# Changing an antibody against an acetyltransferase

The target is an acetyltransferase, or possibly one domain of it: MKSTTPEQPILITDRLQLRPFRQTDAKRVQQLAGDQRIADVTLNIPYPYQNGMAEAWISSHEAYWRTQCAIIYAITQKQAPEEIIGAISLIDLTPLTAELGYWVGVQYWRQGFCTEADQTIINYGFNTLSLKRIYCHHLVRNPASERVMQKVGMRRISHKTSTICKNGQEEPVLHYEILNPG

The site spans a helical stretch around Y64 and T67, loops carrying Q68, P95 and K160, and the strand residues R133 and E177.

The binder is an antibody Fv that starts as: VH: EVQLVESGGGVVQPGGSLRLSCAASGFTLKNSWIHWVRQAPGKGLEWVSVINWPLDSTYYADSVKGRFSISRDDSKNSLYLQMNSLRTEDTALYYCAKLYEDEDKLSDSEIDEKPVWGQGTTVTVSS VL: QSVLTQPPSASGTPGQRVTISCSGSSSNIGRHKVNWYQQLPGTAPKLLIYSNDERPSGVPDRFSGSKSGTSASLAISGLQSEDEADYYCAARDINYPFVFGGGTKLTVL

Computed backbone of the complex, before any changes:
């Protein structure tokens, strides 16, 4: 296949560097994402997080970028860019829309890292990818995620209700969106 | 009315070149991913190429890579497929198409990018 | 050799229910939404089903789609003579921005 897709850019915030994952990140991905508290409040992270899952996941990222299906970043702190603290992505990418997904390791919660990363990838999606809408969803019982959504300017989709099956139980899910102002 | 119109097809000898055009009306072509899709006589649909917006990344089927080149002219709201080193197996009806439905029925916003196909332009490669 | 596999033909009589299968993999149908396209003889294809099971405006509700695992299915209930056409499944793939199935020729007997 002949492709002219540019390299995935590194994104910089006040405290963070968002870069593509490398295979050398895999052990830390498993360590951070393998915490049961991460799986408990997220929709798509398996528990237990088995050996090989991080490597397989990372191996798909370059192709997703190349085909413009998803854009996946490791979240790092500027002073330690080799040590990931979480992940953030735009998935199900179309010319006009994408779904936002993210997680941050438990030890890094409540420091504003999710909000900071979310604002940056939303700006990238609107300003570089020219998306018109970015959306996301989270469990109703995860109010920290709702606070992050409000801080980045997302609005609840008022008519959308849904559930997912999680650990054998139906769990309600909230849906949010943000529109490109111009 | 949203429309895609292909042109530039014809009869060429093997090894020849041809340039196909796809003109869009009723929407701004550069805000979409418009694909070339071909159909050989009596055969199924084969995806050929796309140029993605806004990064202008180009993609090709293995059967045409290195020989075909896709491009877009925003001032003319048009898409092009330059076909070089043509082979008899490139004989087909060539469509340009917007393949994705971007409408989200569950959104509070109204984003409306309807799928559309052109009627196709015929390329015949024979000696 | 299509990345997505469909039976080359299907048939039914008016009023019957017909199902057309589409088999893929974790790199396409397993991760991405499936579209279906109808191509009537001598015409351009048109979108019939998107996002696995959604119908565009103007498509009758006797057409329905579903997806399970790495496979998808198009069902046509109350078969009518005008349904005689070629049907293609399609999806994104991890390696290609778009792939089509080989197509199924539906004959109404």
């Amino acid at each position: 296949m002949k492709s002219t897709t540019p390299e995935q850019p590194i994104l910089i915030t006040d405290r963070l560097q968002l870069r593509p994952f490398r295979q050398t990140d895999a052990k830390r991905v498993q360590q951070l994402a393998g915490d049961q508290r991460i799986a408990d409040v997220t929709l798509n992270i398996p528990y237990p997080y088995q050996n090989g899952m991080a490597e397989a996941w990372i191996s798909s990222h370059e192709a997703y970028w190349r085909t413009q299906c998803a854009i996946i970043y490791a979240i790092t702190q500027k002073q330690a860019p080799e040590e990931i603290i979480g992940a953030i992505s735009l998935i199900d990418l179309t010319p006009l829309t994408a779904e936002l997904g993210y997680w941050v390791g438990v030890q890094y919660w409540r420091q504003g890292f999710c909000t900071e990363a979310d604002q940056t990838i939303i700006n990238y999606g609107f300003n570089t990818l020219s998306l018109k809408r970015i959306y996301c969803h989270h469990l109703v019982r995860n109010p920290a995620s709702e606070r992050v959504m409000q801080k980045v300017g997302m609005r609840r989709i008022s008519h959308k209700t849904s559930t997912i099956c999680k650990n054998g139980q139906e769990e309600p899910v909230l849906h949010y969106e943000i529109l490109n102002p111009g | 009315e949203v429309q895609l119109v292909e042109s530039g097809g014809g009869v060429v000898q093997p090894g020849g070149s041809l340039r196909l055009s796809c003109a869009a009306s009723g929407f701004t072509l550069k805000n979409s991913w418009i694909h070339w899709v071909r159909q050989a006589p009596g055969k199924g649909l084969e995806w050929v190429s796309v140029i993605n917006w806004p990064l202008d990344s180009t993609y090709y089927a293995d059967s045409v890579k290195g020989r075909f080149s896709i491009s877009r002219d925003d001032s003319k709201n048009s898409l092009y497929l330059q076909m070089n080193s043509l082979r008899t197996e490139d004989t087909a009806l060539y469509y340009c198409a917007k393949l994705y439905e971007d409408e989200d029925k569950l959104s509070d916003s109204e984003i409306d990018e309807k799928p559309v196909w052109g009627q196709g332009t015929t390329v015949t490669v024979s000696s | 050799q299509s990345v997505l596999t469909q039976p080359p033909s299907a048939s039914g009589t008016p009023g019957q229910r017909v199902t057309i299968s589409c088999s893929g993999s974790s790199s396409n149908i397993g991760r991405h939404k499936v579209n279906w396209y109808q191509q009537l003889p001598g015409t351009a294809p048109k979108l019939l089903i998107y996002s696995n099971d959604e119908r565009p405006s103007g498509v009758p509700d006797r057409f329905s789609g579903s997806k399970s695992g790495t496979s998808a299915s198009l069902a046509i209930s109350g078969l009518q003579s005008e349904d005689e056409a070629d049907y293609y499944c399609a999806a994104r793939d991890i390696n290609y921005p778009f792939v089509f199935g080989g197509g199924t020729k539906l004959t109404v007997l």

Numbering is sequential along each chain. Binder residues carry VH or VL, and all others belong to the target. Every structure and binding effect here is computed from modelled interfaces, not measured. Each candidate is compared with the parent sequence, the best so far.

## VH S107E and VL Y96A

Would VH S107E with VL Y96A be a gain or a loss for binding? A predicted loss. In the parent, VH S107 in CDR-H3 hydrogen-bonds to E177, while VL Y96 in CDR-L3 grazes T67. The candidate cannot be placed reliably. Glutamate might repel E177, but the changes are not separated.

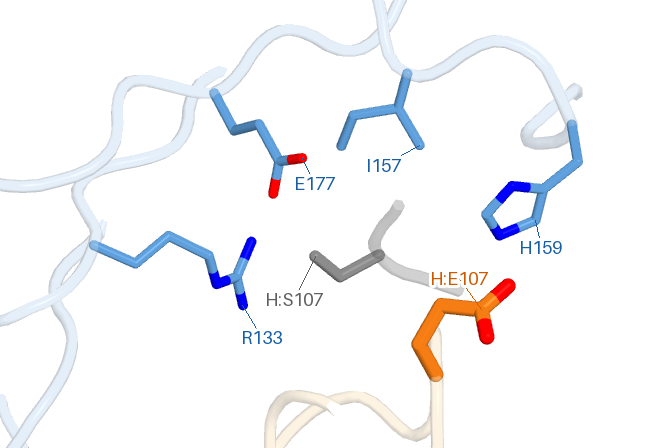
VH S107E, overlaid on the parent's pose near R133, H159 and E177, with the old side chain gray, the new orange and target residues blue. Each close-up shows one of several predicted models, with close polar atoms joined by dashes; the text goes by what most predictions agree on, which may be fewer bonds.

## VH S107P

Would you expect VH S107P to help the binder engage? No, it is predicted to hinder engagement. The pose is again uncertain. Proline lacks the hydroxyl that can bond to E177 and restricts the backbone, and either could matter.

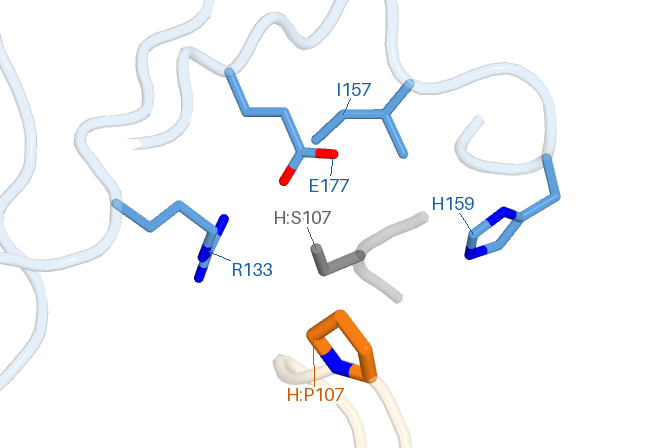
VH S107P, overlaid on the parent's pose near R133, H159 and E177.

## VH D108E and VL R92K

Should we worry about VH D108E with VL R92K? Yes, binding is predicted to worsen sharply. VH D108 hydrogen-bonds to S158, H159 and E177, and VL R92 to the backbone of Q68 and L93. No dependable pose emerges. Both changes preserve charge, so reach and bonding geometry probably matter at one or both positions.

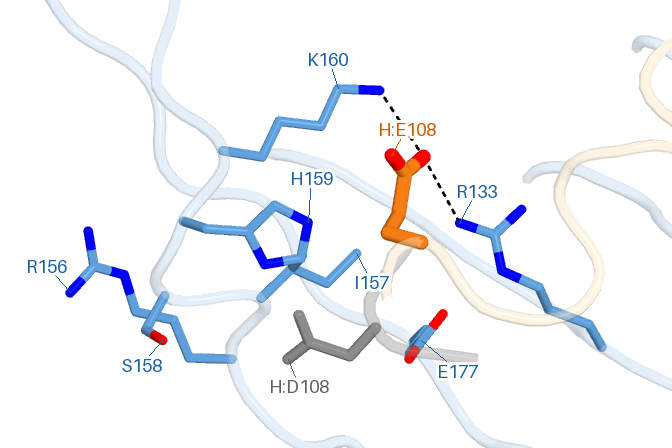
VH D108E with R133, S158, H159 and E177.

## VH D102N and VH L106D

How would you characterise VH D102N with VH L106D? Predicted binding improves. In CDR-H3, VH N102 keeps the hydrogen bond to T94 but stops touching L96. VH D106 retains the backbone bond to H159 and contact with K160, and now also rests against H159.

Nearby, VH D104 gains a salt bridge to K160 and VH S107 a hydrogen bond to R133, although VH D108 loses several contacts. An acid plausibly suits the positive K160 better than leucine, but neither change is tested alone. Both are carried forward.

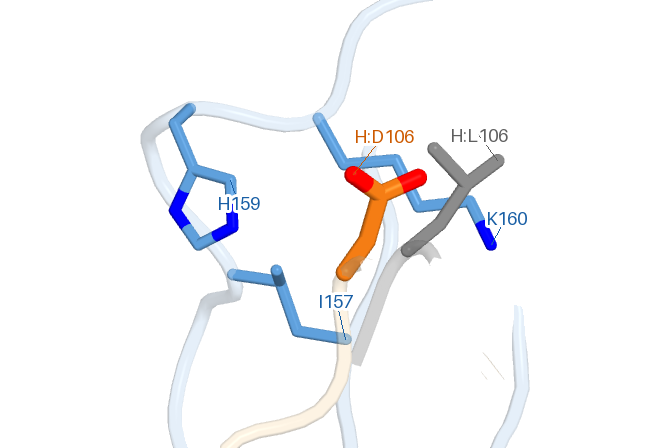
VH L106D with I157, H159 and K160.

## VH L99Y

Is VH L99Y a gain or a loss? Neither, by prediction. Leucine and tyrosine both lack lasting target contact at this CDR-H3 position, which may explain the tolerance despite small shifts elsewhere. The parent stays.

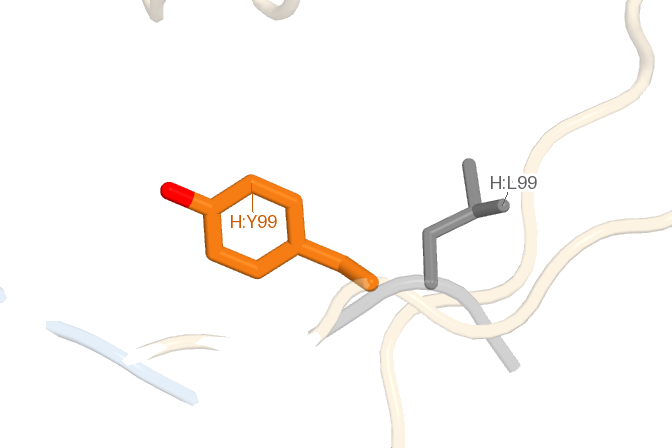
VH L99Y, with no target residue close enough to draw.

## VL D93E

Should VL D93E help engagement? No, modelled engagement seems unaffected. The CDR-L3 aspartate only brushes T67 and C69, and glutamate makes no consistent contact, so there is apparently little to lose. The change is not kept.

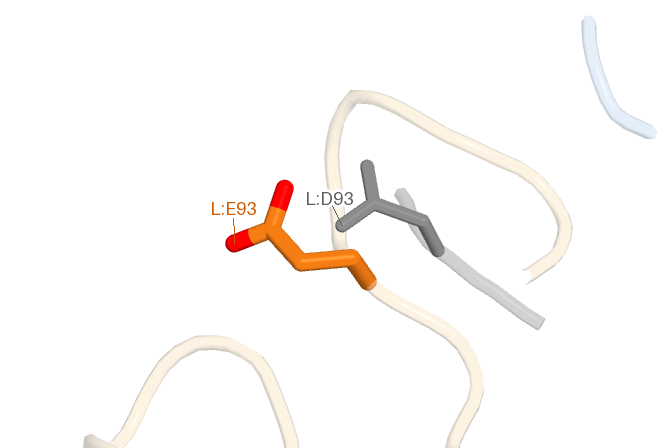
VL D93E, with no target residue close enough to draw.

## VH W33Y

Is VH W33Y cause for concern? Yes, predicted binding is much worse. The CDR-H1 tryptophan lies against Q68 and P95, and with tyrosine the model finds no convincing pose. The smaller ring probably cannot cover the same surface.

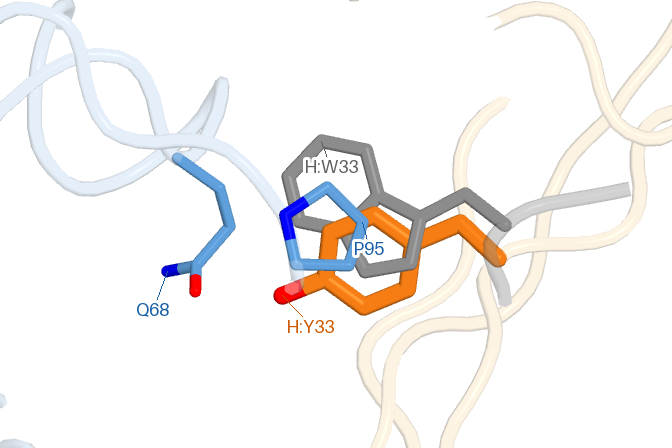
VH W33Y with Q68 and P95.

## VL R31E

What is the binding outcome of VL R31E? Essentially unchanged, in the model. In this parent the CDR-L1 arginine only skims Y64, as does glutamate. Tolerating a charge reversal suggests a peripheral position. The parent stays.

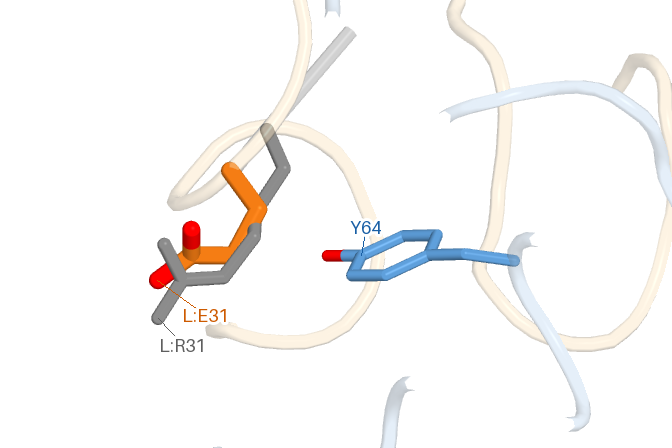
VL R31E with Y64.

## VH P54T

Would VH P54T bring a gain or a loss? Neither is predicted. Threonine sits against L129 as the CDR-H2 proline does, so the ring seems dispensable. Neighbouring VH W53 loses contact with S130 at no evident cost. The change is not kept.

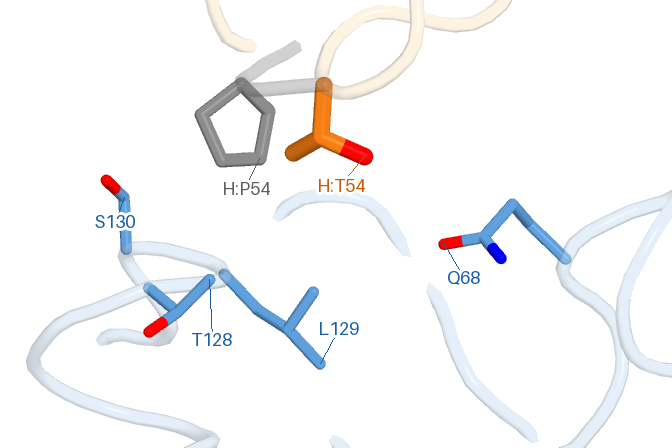
VH P54T with Q68, T128, L129 and S130.

## VH S107T

Would you expect VH S107T to aid engagement? No, it is predicted to hinder it. Threonine still hydrogen-bonds to R133 and E177, but loses serine's close packing against R133. VH D104 also stops packing there, and VH D106 against H159. The extra methyl may distort the loop's fit; with the glutamate and proline results, this suggests a need for a small, unbranched residue.

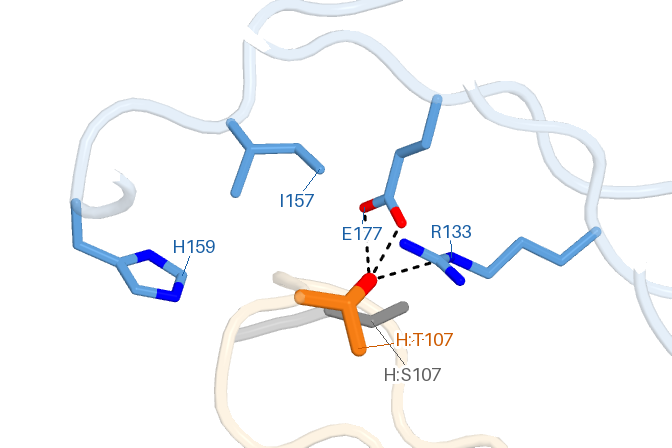
VH S107T with R133, H159 and E177.

## VH W53L

Need we worry about VH W53L? No, it is predicted to enhance binding. The CDR-H2 tryptophan touches S130, whereas leucine has no persistent target contact. Meanwhile VH N31 gains a hydrogen bond to S130, VH N52 gains one to Q68, and VH W33 reaches L93.

Removing the bulky ring may let these neighbours settle closer, apparently outweighing losses that include the VH D104 salt bridge to K160 and the VH Y59 bond to the R66 backbone. This candidate becomes the parent sequence.

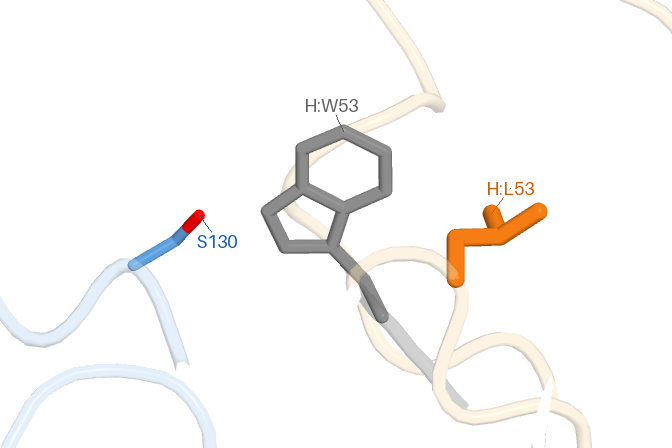
VH W53L with S130.

## VH L99Y and VL Y96A

How would you describe VH L99Y with VL Y96A? Predicted binding is impaired. VH Y99 now grazes P95 while VH Y100 loses its hold there, and VL A96 brushes T67 just as tyrosine does. New contacts with T94 and K132 do not appear to compensate. VH L99Y is neutral in an earlier parent, which casts suspicion on VL Y96A, but that change is never isolated.

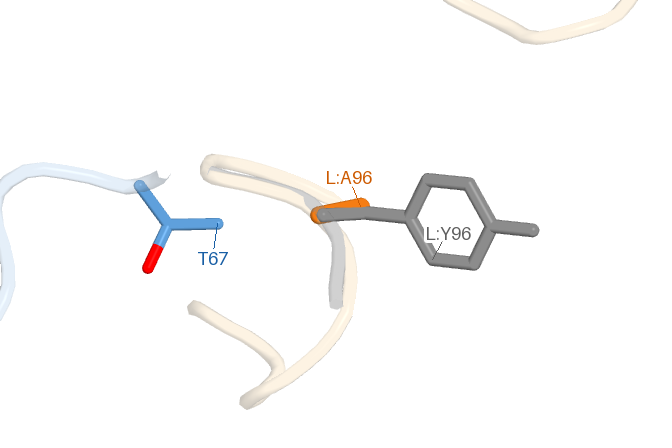
VL Y96A with T67.

## VH Y100P

Does VH Y100P mean a gain or a loss? A computed loss. The CDR-H3 tyrosine rests on P95, and proline gives up that contact. VH E101 moves against P95 and L96, while VH D106 loses the salt bridge it makes to K160 in this parent. Both the missing aromatic ring and an altered loop shape may contribute.

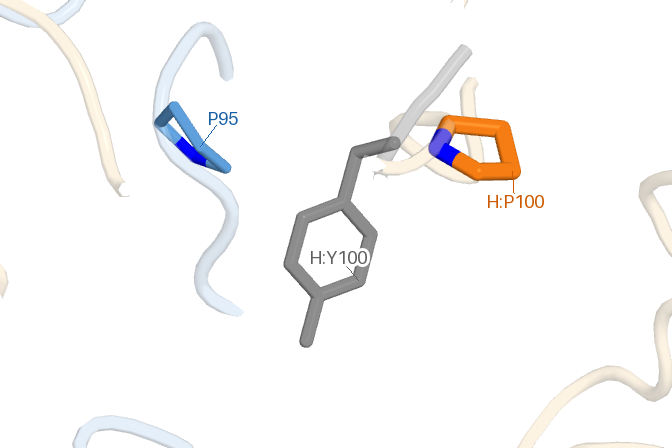
VH Y100P with P95.

## VL P97R

Should VL P97R help the binder engage? No, it is predicted to hinder engagement severely. The CDR-L3 proline lies against T67, arginine finds no stable contact, and VL H32 loses touch with C69. A long, charged residue may disturb a loop shaped by proline, though these contacts alone hardly explain so large a drop.

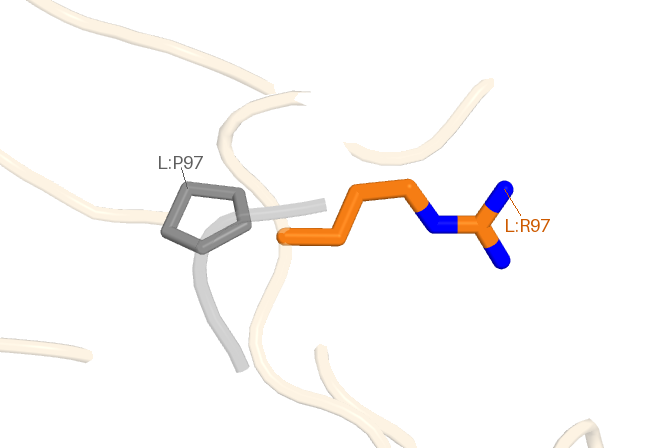
VL P97R, with the old binder overlaid on the new pose and no target residue close enough to draw.

## VH Y100P and VH I111V

Are VH Y100P and VH I111V together a worry? Yes, predicted binding falls steeply. Proline again abandons P95. In CDR-H3, VH I111 fits against L96, K132 and R133, whereas valine reaches only L96, and VH D108 loses its backbone bond to E177. VH Y100P alone costs less in the same parent, so the shorter valine probably adds to the damage.

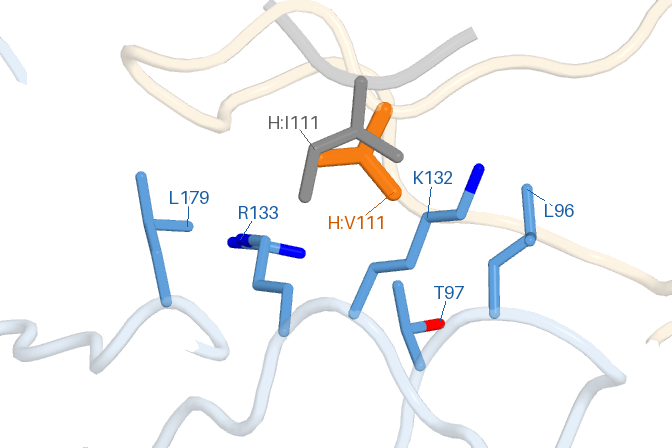
VH I111V with L96, K132, R133 and L179.

## The resulting design

The best design carries VH W53L, VH D102N and VH L106D: VH: EVQLVESGGGVVQPGGSLRLSCAASGFTLKNSWIHWVRQAPGKGLEWVSVINLPLDSTYYADSVKGRFSISRDDSKNSLYLQMNSLRTEDTALYYCAKLYENEDKDSDSEIDEKPVWGQGTTVTVSS VL: QSVLTQPPSASGTPGQRVTISCSGSSSNIGRHKVNWYQQLPGTAPKLLIYSNDERPSGVPDRFSGSKSGTSASLAISGLQSEDEADYYCAARDINYPFVFGGGTKLTVL

Its predicted binding is far better than the starting design's, with moderate confidence in the modelled interface.

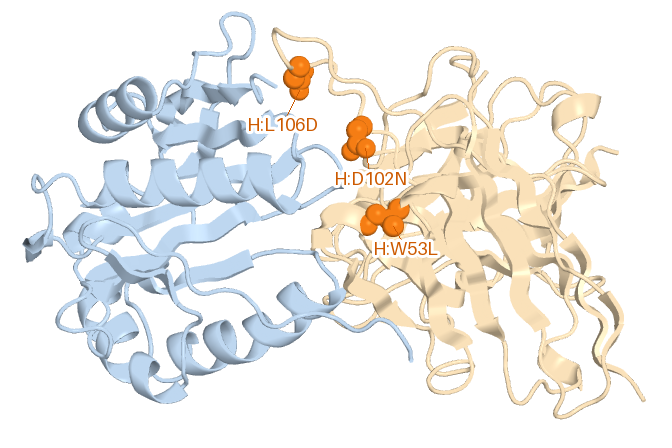
The final complex, with the target pale blue, the binder pale orange and side chains that differ from the start as orange spheres.

## What the target wants

The predictions favor tryptophan at VH 33 and tyrosine at VH 100 against P95, isoleucine at VH 111 between L96 and R133, and proline at VL 97 beside T67. Around R133, H159, K160 and E177, they favor a closely fitted polar loop, with serine at VH 107 and aspartate at VH 106, the latter supported only together with asparagine at VH 102. VH D108 and VL R92 are best retained, though they are only tested jointly.

Near S130, leucine is preferred to tryptophan at VH 53. VH 54, VH 99, VL 31 and VL 93 tolerate the single changes tried, without predicted benefit. The models argue against enlarging VH 107, shrinking the residues that cover P95 and L96, or assuming that a chemically similar replacement is harmless.